**A nanobody against integration host factor subunit beta: substitutions at the interface**

The target is the beta subunit of bacterial integration host factor, a protein that binds and bends DNA. Its sequence is as follows: MTRSDLINRLCQLHPEMDHQLIEGAVSIFFLEIVSTLQRDDRVELRGLGSFCLRKREKRMARNPKTGEPVPVEEKWIPFFKAGKKLRVAINQKSPS

The binder is a nanobody of 125 residues, numbered here sequentially along the chain. The starting design reads: QVQLVETGGGLVQAGGSLRLSCAASGRTFSIRLMAWFRQAPGTEREFVALISRLGTALYADSVKGRFVISRDNDKNMAYLQMNSLKSEDTAIYYCGAATGIDILAISKPSLYDYWGQGTQVTVSS

Computed backbone of the complex, before any changes:
Amino acid sequence: MTRSDLINRLCQLHPEMDHQLIEGAVSIFFLEIVSTLQRDDRVELRGLGSFCLRKREKRMARNPKTGEPVPVEEKWIPFFKAGKKLRVAINQKSPS
Amino acid sequence: QVQLVETGGGLVQAGGSLRLSCAASGRTFSIRLMAWFRQAPGTEREFVALISRLGTALYADSVKGRFVISRDNDKNMAYLQMNSLKSEDTAIYYCGAATGIDILAISKPSLYDYWGQGTQVTVSS
């Protein structure tokens, strides 16, 4: 799901909200996450969980088309840790 | 804890300008959003404008092009420059501060953890 797909989906689900307000809110949301992670800080999303950085170790992967080994360098990646409330909600599944 | 104090309200004629200030103190490094809301008698608090720590601003449609929000992170200040004021801009203006972000609540008072006491803006015809 791209940023544009998220904005379009939110506009469809919330037609009462101004489109430019949704677009700006999404932009602020992602900019704050990136900025906080660049400072090696944690981003808490109330009721959902948190974003932080996780170190991904250097490894070898394979090109899915050629099968050739491709080195993947050590780097820091964004990581979302789901909170208890979200984990409980997704395991209940609403269509009962 | 964060404390917010608004200043700059007053009486102004329609078409005039006014600049509101919001001074934040306490644990100000935790503030992600600062916003202005307003409330006329018999109504709920209405979103006016917000600004992120990084300087991204959003406005209600009713004030777009007339109001400018700004922020000085070093002084822990937010400002609302109000131009081309109309009688319908008459309200108590509240400064709010939020430590978290919620896309769907960004324009709702419930997102904002801290509030000032408000400053009256009255626009005469």

The starting design lies against a helical face of the target, with neighbouring loop and strand residues at the edge. From CDR2, Leu58 rests on the target's Leu21, Gly24 and Ile28, Leu54 covers Leu31 and Ser35, and Ser52 and Thr56 both touch Ile28. From CDR3, Ile101 meets Phe29 and Glu32, Ile103 sits over Ala25, Val26 and Phe29, and Leu104 contacts His14 and Met17. Charges frame this greasy centre: the binder's Arg32, in CDR1, forms a salt bridge with the target's Glu32 but lies near the like-charged Arg39, while Asp113 pairs with Arg46. All structures and outcomes here are computed by a prediction model, not measured, and real binding may differ.

The first round changes three CDR3 residues together: Thr99Leu, Ile101Leu and Asp102Ser. The result ranks better than the starting design and becomes the working design. Thr99 had a hydrogen bond to the target's Arg46, and Leu99 keeps only a faint contact there. Leu101 holds Phe29 and Glu32 as Ile101 did, and adds Val43, Leu45 and backbone-to-backbone hydrogen bonds with Glu44 and Arg46. The wider apolar contact of Leu101 probably helps, though the three substitutions cannot be separated.

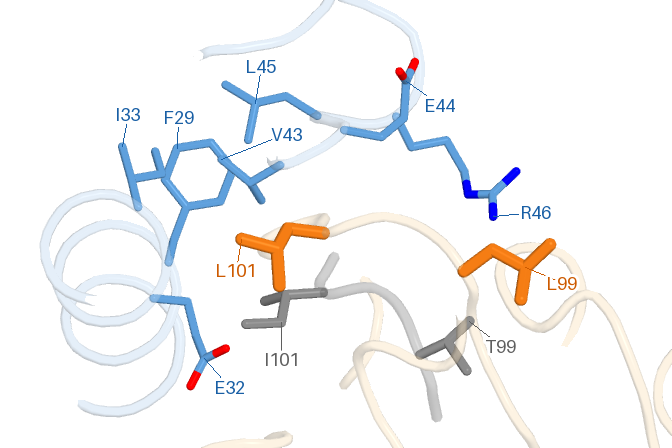
Close-up of Ile101Leu and Thr99Leu, with the old side chains in gray, the new ones in orange and the target's residues, among them Phe29, Glu32, Val43 and Arg46, in blue. Here and below, any dashes link polar atoms that lie close in one sampled model; some don't hold up in repeat predictions, and the text doesn't count them.

Round two pairs Arg32Ser in CDR1 with Ser102Leu in CDR3. This variant ranks worse, and the working design stays as it was. Arg32 had been busy, with a salt bridge to the target's Glu32, hydrogen bonds to Thr36 and the backbone of Arg42, and contact with Val43. Ser102 had only grazed Phe29 and Arg46. The model finds no dependable placement for the pair; serine is too short and uncharged to replace what arginine did, which may be part of the reason.

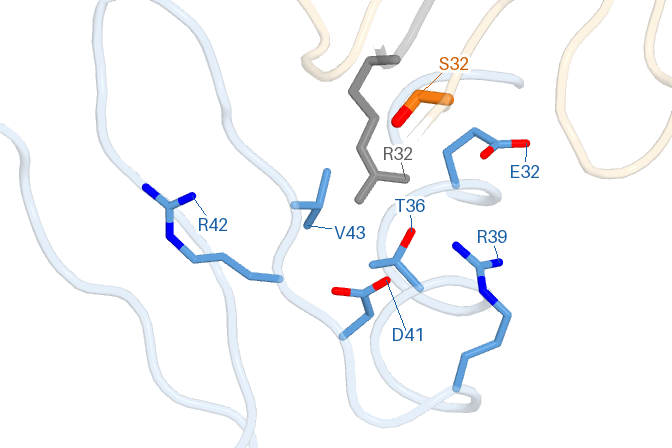
Close-up of Arg32Ser, with the target's Glu32, Thr36, Arg39, Asp41, Arg42 and Val43.

In round three a single substitution, Thr56Leu, is made in CDR2. Predicted affinity is higher, so Leu56 is carried forward. Thr56 touched only the target's Ile28, whereas Leu56 reaches both Ile28 and Leu31. A larger, fully apolar side chain plausibly suits these two greasy neighbours better. Elsewhere, the binder's Arg32 shifts its salt bridge from the target's Glu32 to Asp41.

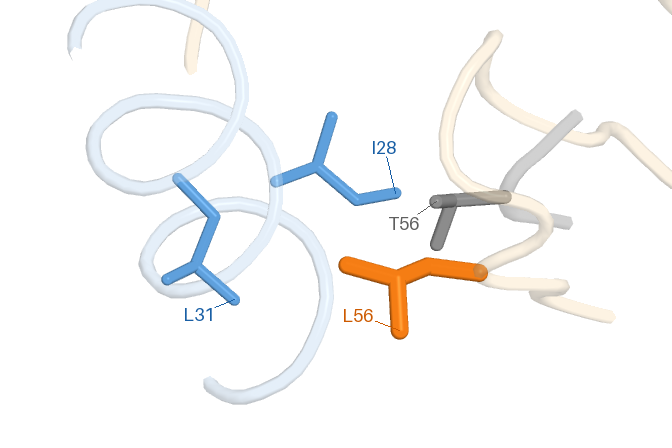
Close-up of Thr56Leu, with the target's Ile28 and Leu31.

Round four combines Leu101Tyr and Asp113Asn, both in CDR3. The variant scores far below the working design and is set aside. Tyr101 gives up Glu32, Val43 and Leu45 on the target, along with the backbone hydrogen bonds to Glu44 and Arg46, and turns instead towards Ala25, Ile28 and Phe29. Asn113 loses the salt bridge to Arg46, as expected of a side chain without charge. Either loss could matter, and this round cannot say which weighs more.

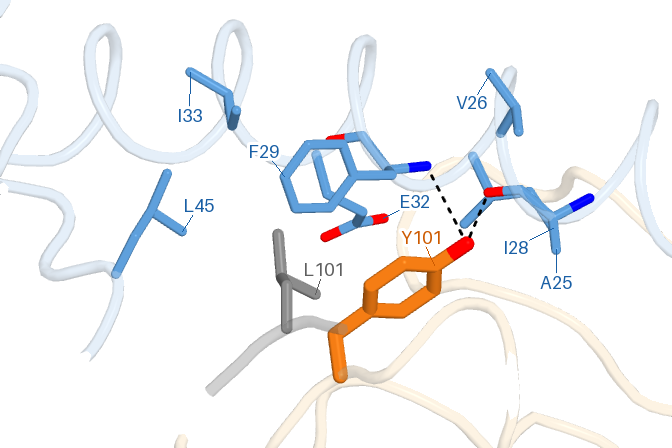
Close-up of Leu101Tyr, with target residues including Ala25, Ile28, Phe29, Glu32 and Leu45.

Round five brings Arg32Glu in CDR1 together with Ser107Thr in CDR3. By the model, this version is more likely to bind, and it becomes the working design. The contacts do not readily explain the gain at position 32: Arg32 had a salt bridge to the target's Asp41 and hydrogen bonds around Thr36 and Arg42, while Glu32 of the binder merely sits near the like-charged Glu32 of the target. At position 107 the change is easier to read, since Thr107 makes firmer contact with Leu21 than Ser107 did, perhaps through its extra methyl group.

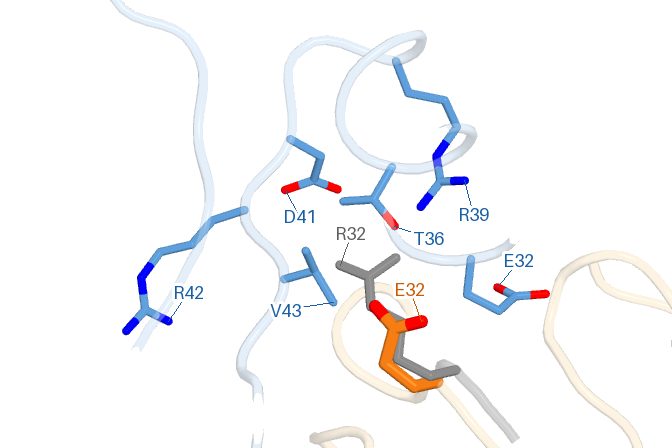
Close-up of Arg32Glu, with the target's Glu32, Thr36, Arg39, Asp41, Arg42 and Val43.

Round six introduces Leu58Lys in CDR2 and Gly100Trp in CDR3. The pair ranks far worse, and neither is kept. Leu58 had been buried against Leu21, Gly24, Ala25 and Ile28 of the target, while Gly100 lay only loosely near Glu44 and Arg46. The new pose is not reliable enough to read contacts from, but a charged lysine is a poor match for so apolar a patch, and the bulky tryptophan may add to the trouble.

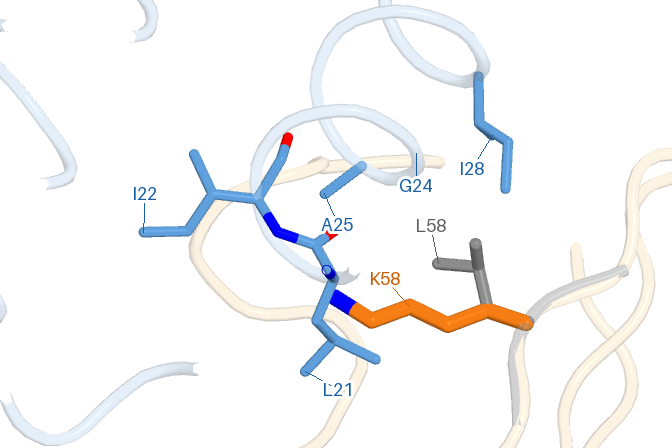
Close-up of Leu58Lys, laid onto the earlier design's pose, with the target's Leu21, Gly24, Ala25 and Ile28.

Tyr59Leu, in CDR2, is the only substitution of round seven. It is less likely to bind, by the model, and the working design is unchanged. Both Tyr59 and Leu59 make no more than a slight contact with the target's Leu21, so the interface offers no clear reason for the drop.

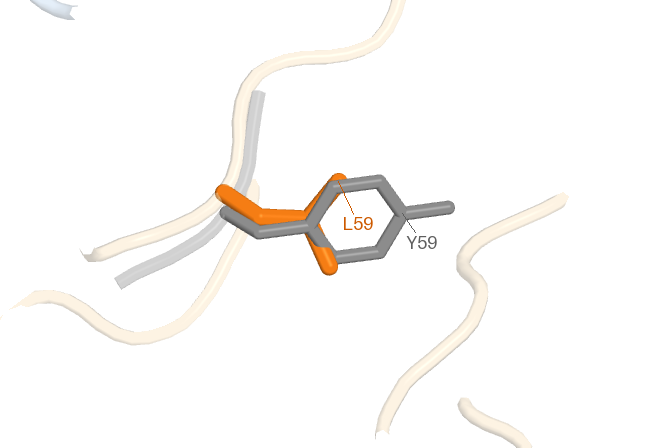
Close-up of Tyr59Leu, where no target residue is close enough to be drawn.

Round eight makes three substitutions: Glu32Lys in CDR1, and Ile103Leu and Leu104Gly in CDR3. Predicted affinity is lower, and all three are dropped. Lys32 gains a salt bridge with the target's Asp41 and contacts with Thr36 and Val43, but comes near the like-charged Arg39. Leu103 keeps the same neighbours as Ile103: Ala25, Val26 and Phe29. Gly104, with no side chain, loses Leu10 and His14 altogether, which is the most visible cost, although the three effects remain entangled.

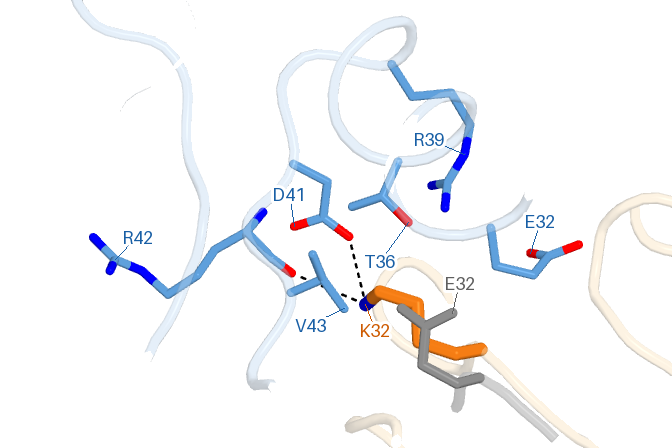
Close-up of Glu32Lys, with the target's Glu32, Thr36, Arg39, Asp41, Arg42 and Val43.

In round nine, Ser52Asp and Arg53Gly alter neighbouring CDR2 residues. The variant ranks far worse and is not carried forward. Ser52 had been hydrogen-bonded to the target's Glu32, and Arg53 lay near Arg39. No trustworthy pose emerges for the new pair, but an aspartate placed where Ser52 met Glu32 would bring two negative charges together, a likely source of repulsion.

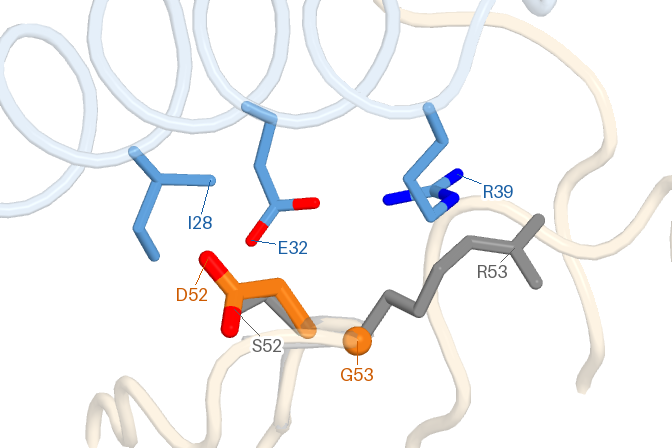
Close-up of Ser52Asp and Arg53Gly, laid onto the earlier design's pose, with the target's Ile28, Glu32 and Arg39.

Round ten puts aromatic residues at two apolar positions, Leu56Trp in CDR2 and Ile103Tyr in CDR3. It scores far below the working design, which stands. Leu56 had covered Ile28 and Leu31 of the target, and Ile103 had covered Ala25, Val26 and Phe29. The model cannot place the variant with confidence; the larger rings may simply not fit where compact aliphatic side chains did.

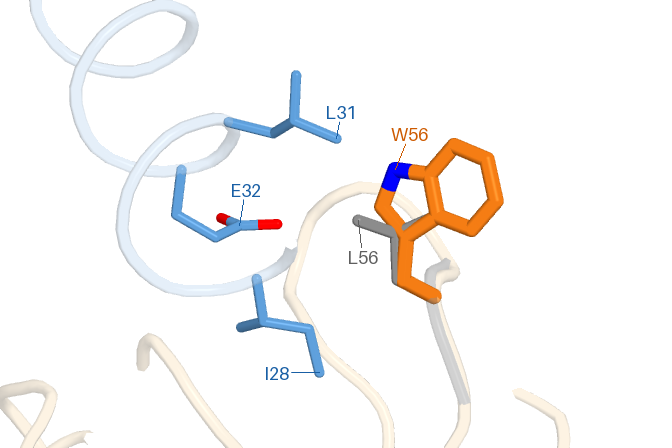
Close-up of Leu56Trp, laid onto the earlier design's pose, with the target's Ile28, Leu31 and Glu32.

Round eleven joins Leu54Asn in CDR2 with Leu111Phe in CDR3. Predicted affinity is higher, and both enter the working design. Leu54 had rested on Leu31, Glu32 and Ser35 of the target. Asn54 gives up Leu31 but forms hydrogen bonds to Glu32, Thr36 and Arg39, a sensible exchange among such polar neighbours. Phe111 still lies against Arg46 and adds a hydrogen bond to it from its own backbone. How much each substitution contributes is not resolved.

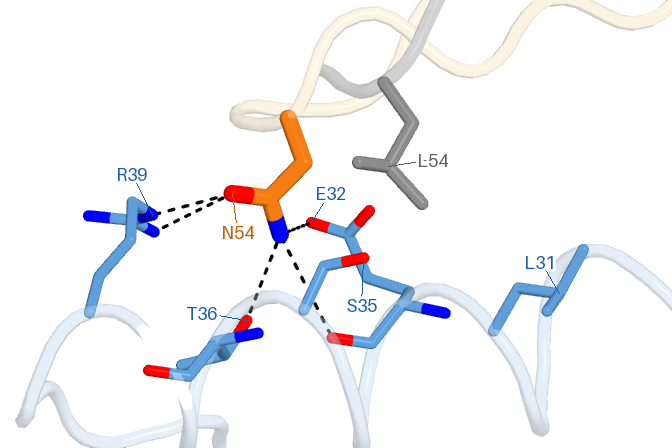
Close-up of Leu54Asn, with the target's Leu31, Glu32, Ser35, Thr36 and Arg39.

Round twelve tries Tyr59Phe in CDR2 with Leu101Met in CDR3. The variant ranks about level with the working design, which is retained. Phe59 grazes Leu21 just as Tyr59 did. Met101 keeps Phe29, Glu32 and the backbone hydrogen bonds to Glu44 and Arg46, trading Val43 and Leu45 for Ile28. Both replacements are close in character to the originals, which fits the small effect.

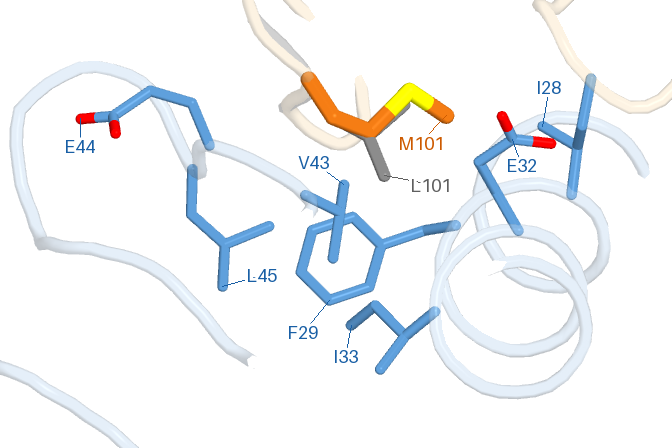
Close-up of Leu101Met, with target residues including Ile28, Phe29, Glu32, Val43 and Leu45.

Ser52His in CDR2 and Thr107Ile in CDR3 make up round thirteen. By the model this variant is far less likely to bind, and the working design does not change. His52 loses the hydrogen bond to the target's Glu32, though it still touches that residue and Ile28. Nearby, Asn54 loses its hydrogen bonds to Thr36 and Arg39, while Ile107 leaves Leu21 for Met17. The bulk of histidine may disturb this polar network, but the share due to Ile107 is unknown.

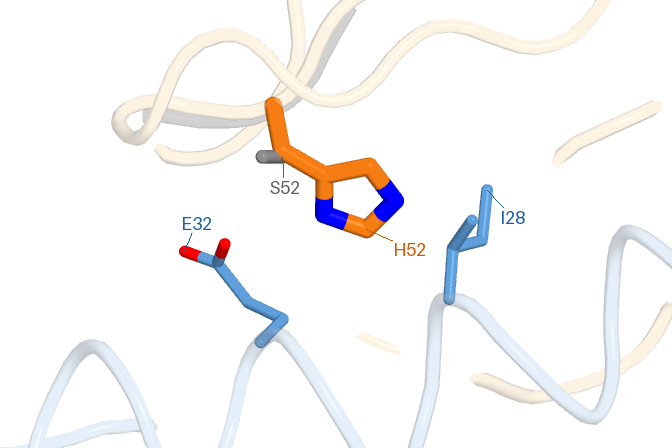
Close-up of Ser52His, with the target's Ile28 and Glu32.

Round fourteen carries Leu104Gly and Phe111Leu, both in CDR3. It ranks far worse and is rejected. Leu104 had filled a pocket formed by Leu10, His14, Met17 and Ile22 of the target, and Phe111 had lain against Arg46. The variant has no dependable pose, and the missing side chain at 104 probably leaves that pocket empty.

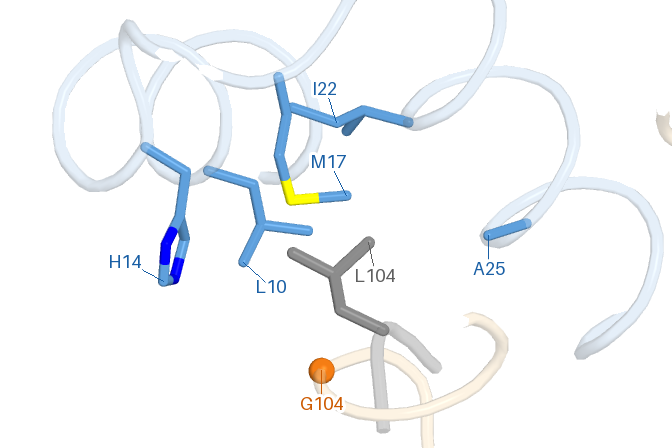
Close-up of Leu104Gly, with target residues including Leu10, His14, Met17 and Ile22.

Round fifteen returns to Leu101Tyr, this time alone. Predicted affinity is lower, so Leu101 stays. Tyr101 retains Phe29, Glu32, Leu45 and the backbone hydrogen bonds to Glu44 and Arg46, but loses Val43. A bulkier, partly polar ring seems less suited to this spot than leucine, even without a change at Asp113.

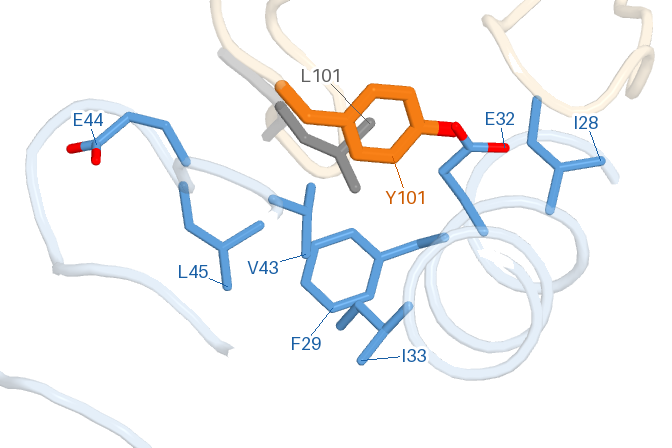
Close-up of Leu101Tyr, with target residues including Phe29, Glu32, Val43, Glu44 and Leu45.

Round sixteen couples Tyr59Thr in CDR2 with Leu101Pro in CDR3. The variant scores far below the working design and is discarded. Leu101 had combined side-chain contacts to Phe29, Glu32, Val43 and Leu45 with backbone hydrogen bonds to Glu44 and Arg46. No reliable pose replaces them; proline, which lacks a backbone N-H, is a plausible culprit, though Thr59 changes at the same time.

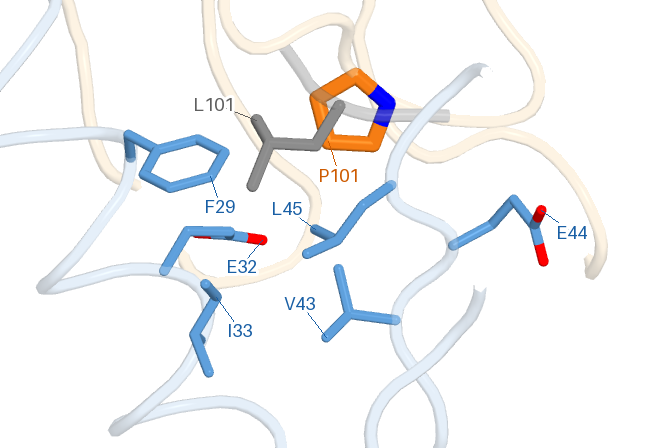
Close-up of Leu101Pro, laid onto the earlier design's pose, with target residues including Phe29, Glu32, Val43, Glu44 and Leu45.

The best design overall is therefore the one reached in round eleven, and its predicted affinity is far higher than that of the starting design. Its sequence is: QVQLVETGGGLVQAGGSLRLSCAASGRTFSIELMAWFRQAPGTEREFVALISRNGLALYADSVKGRFVISRDNDKNMAYLQMNSLKSEDTAIYYCGAALGLSILAITKPSFYDYWGQGTQVTVSS

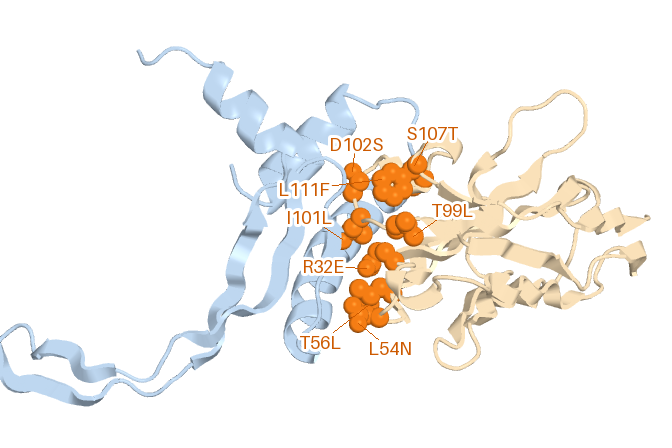
The whole final complex, with the target in pale blue, the binder in pale orange and the side chains that differ from the start as orange spheres.

Taken together, the predictions favor a binder that presents an apolar core to the target's helices. Leucine at 56 covers Ile28 and Leu31, and is the clearest single gain. Leucine at 101 is preferred over tyrosine, methionine appears tolerable, and proline is best avoided. Leu58, Ile103 and Leu104 fill the rest of the core; charge at 58, a large ring at 56 or 103, and glycine at 104 all appear in losing combinations, so the warning is reasonable but not isolated.

Around the core, the predictions favor small or polar side chains that can hydrogen-bond: Ser52 to the target's Glu32, and Asn54 to Glu32, Thr36 and Arg39. Aspartate or histidine at 52 is better avoided, with the same caution about paired changes. Keeping Asp113 opposite Arg46 is sensible, although its loss was never tested alone. An aromatic residue at 59 seems preferable to leucine, for reasons the contacts do not show. Glutamate at 32 belongs to the best design, yet its benefit remains unexplained and should not be taken as a general rule.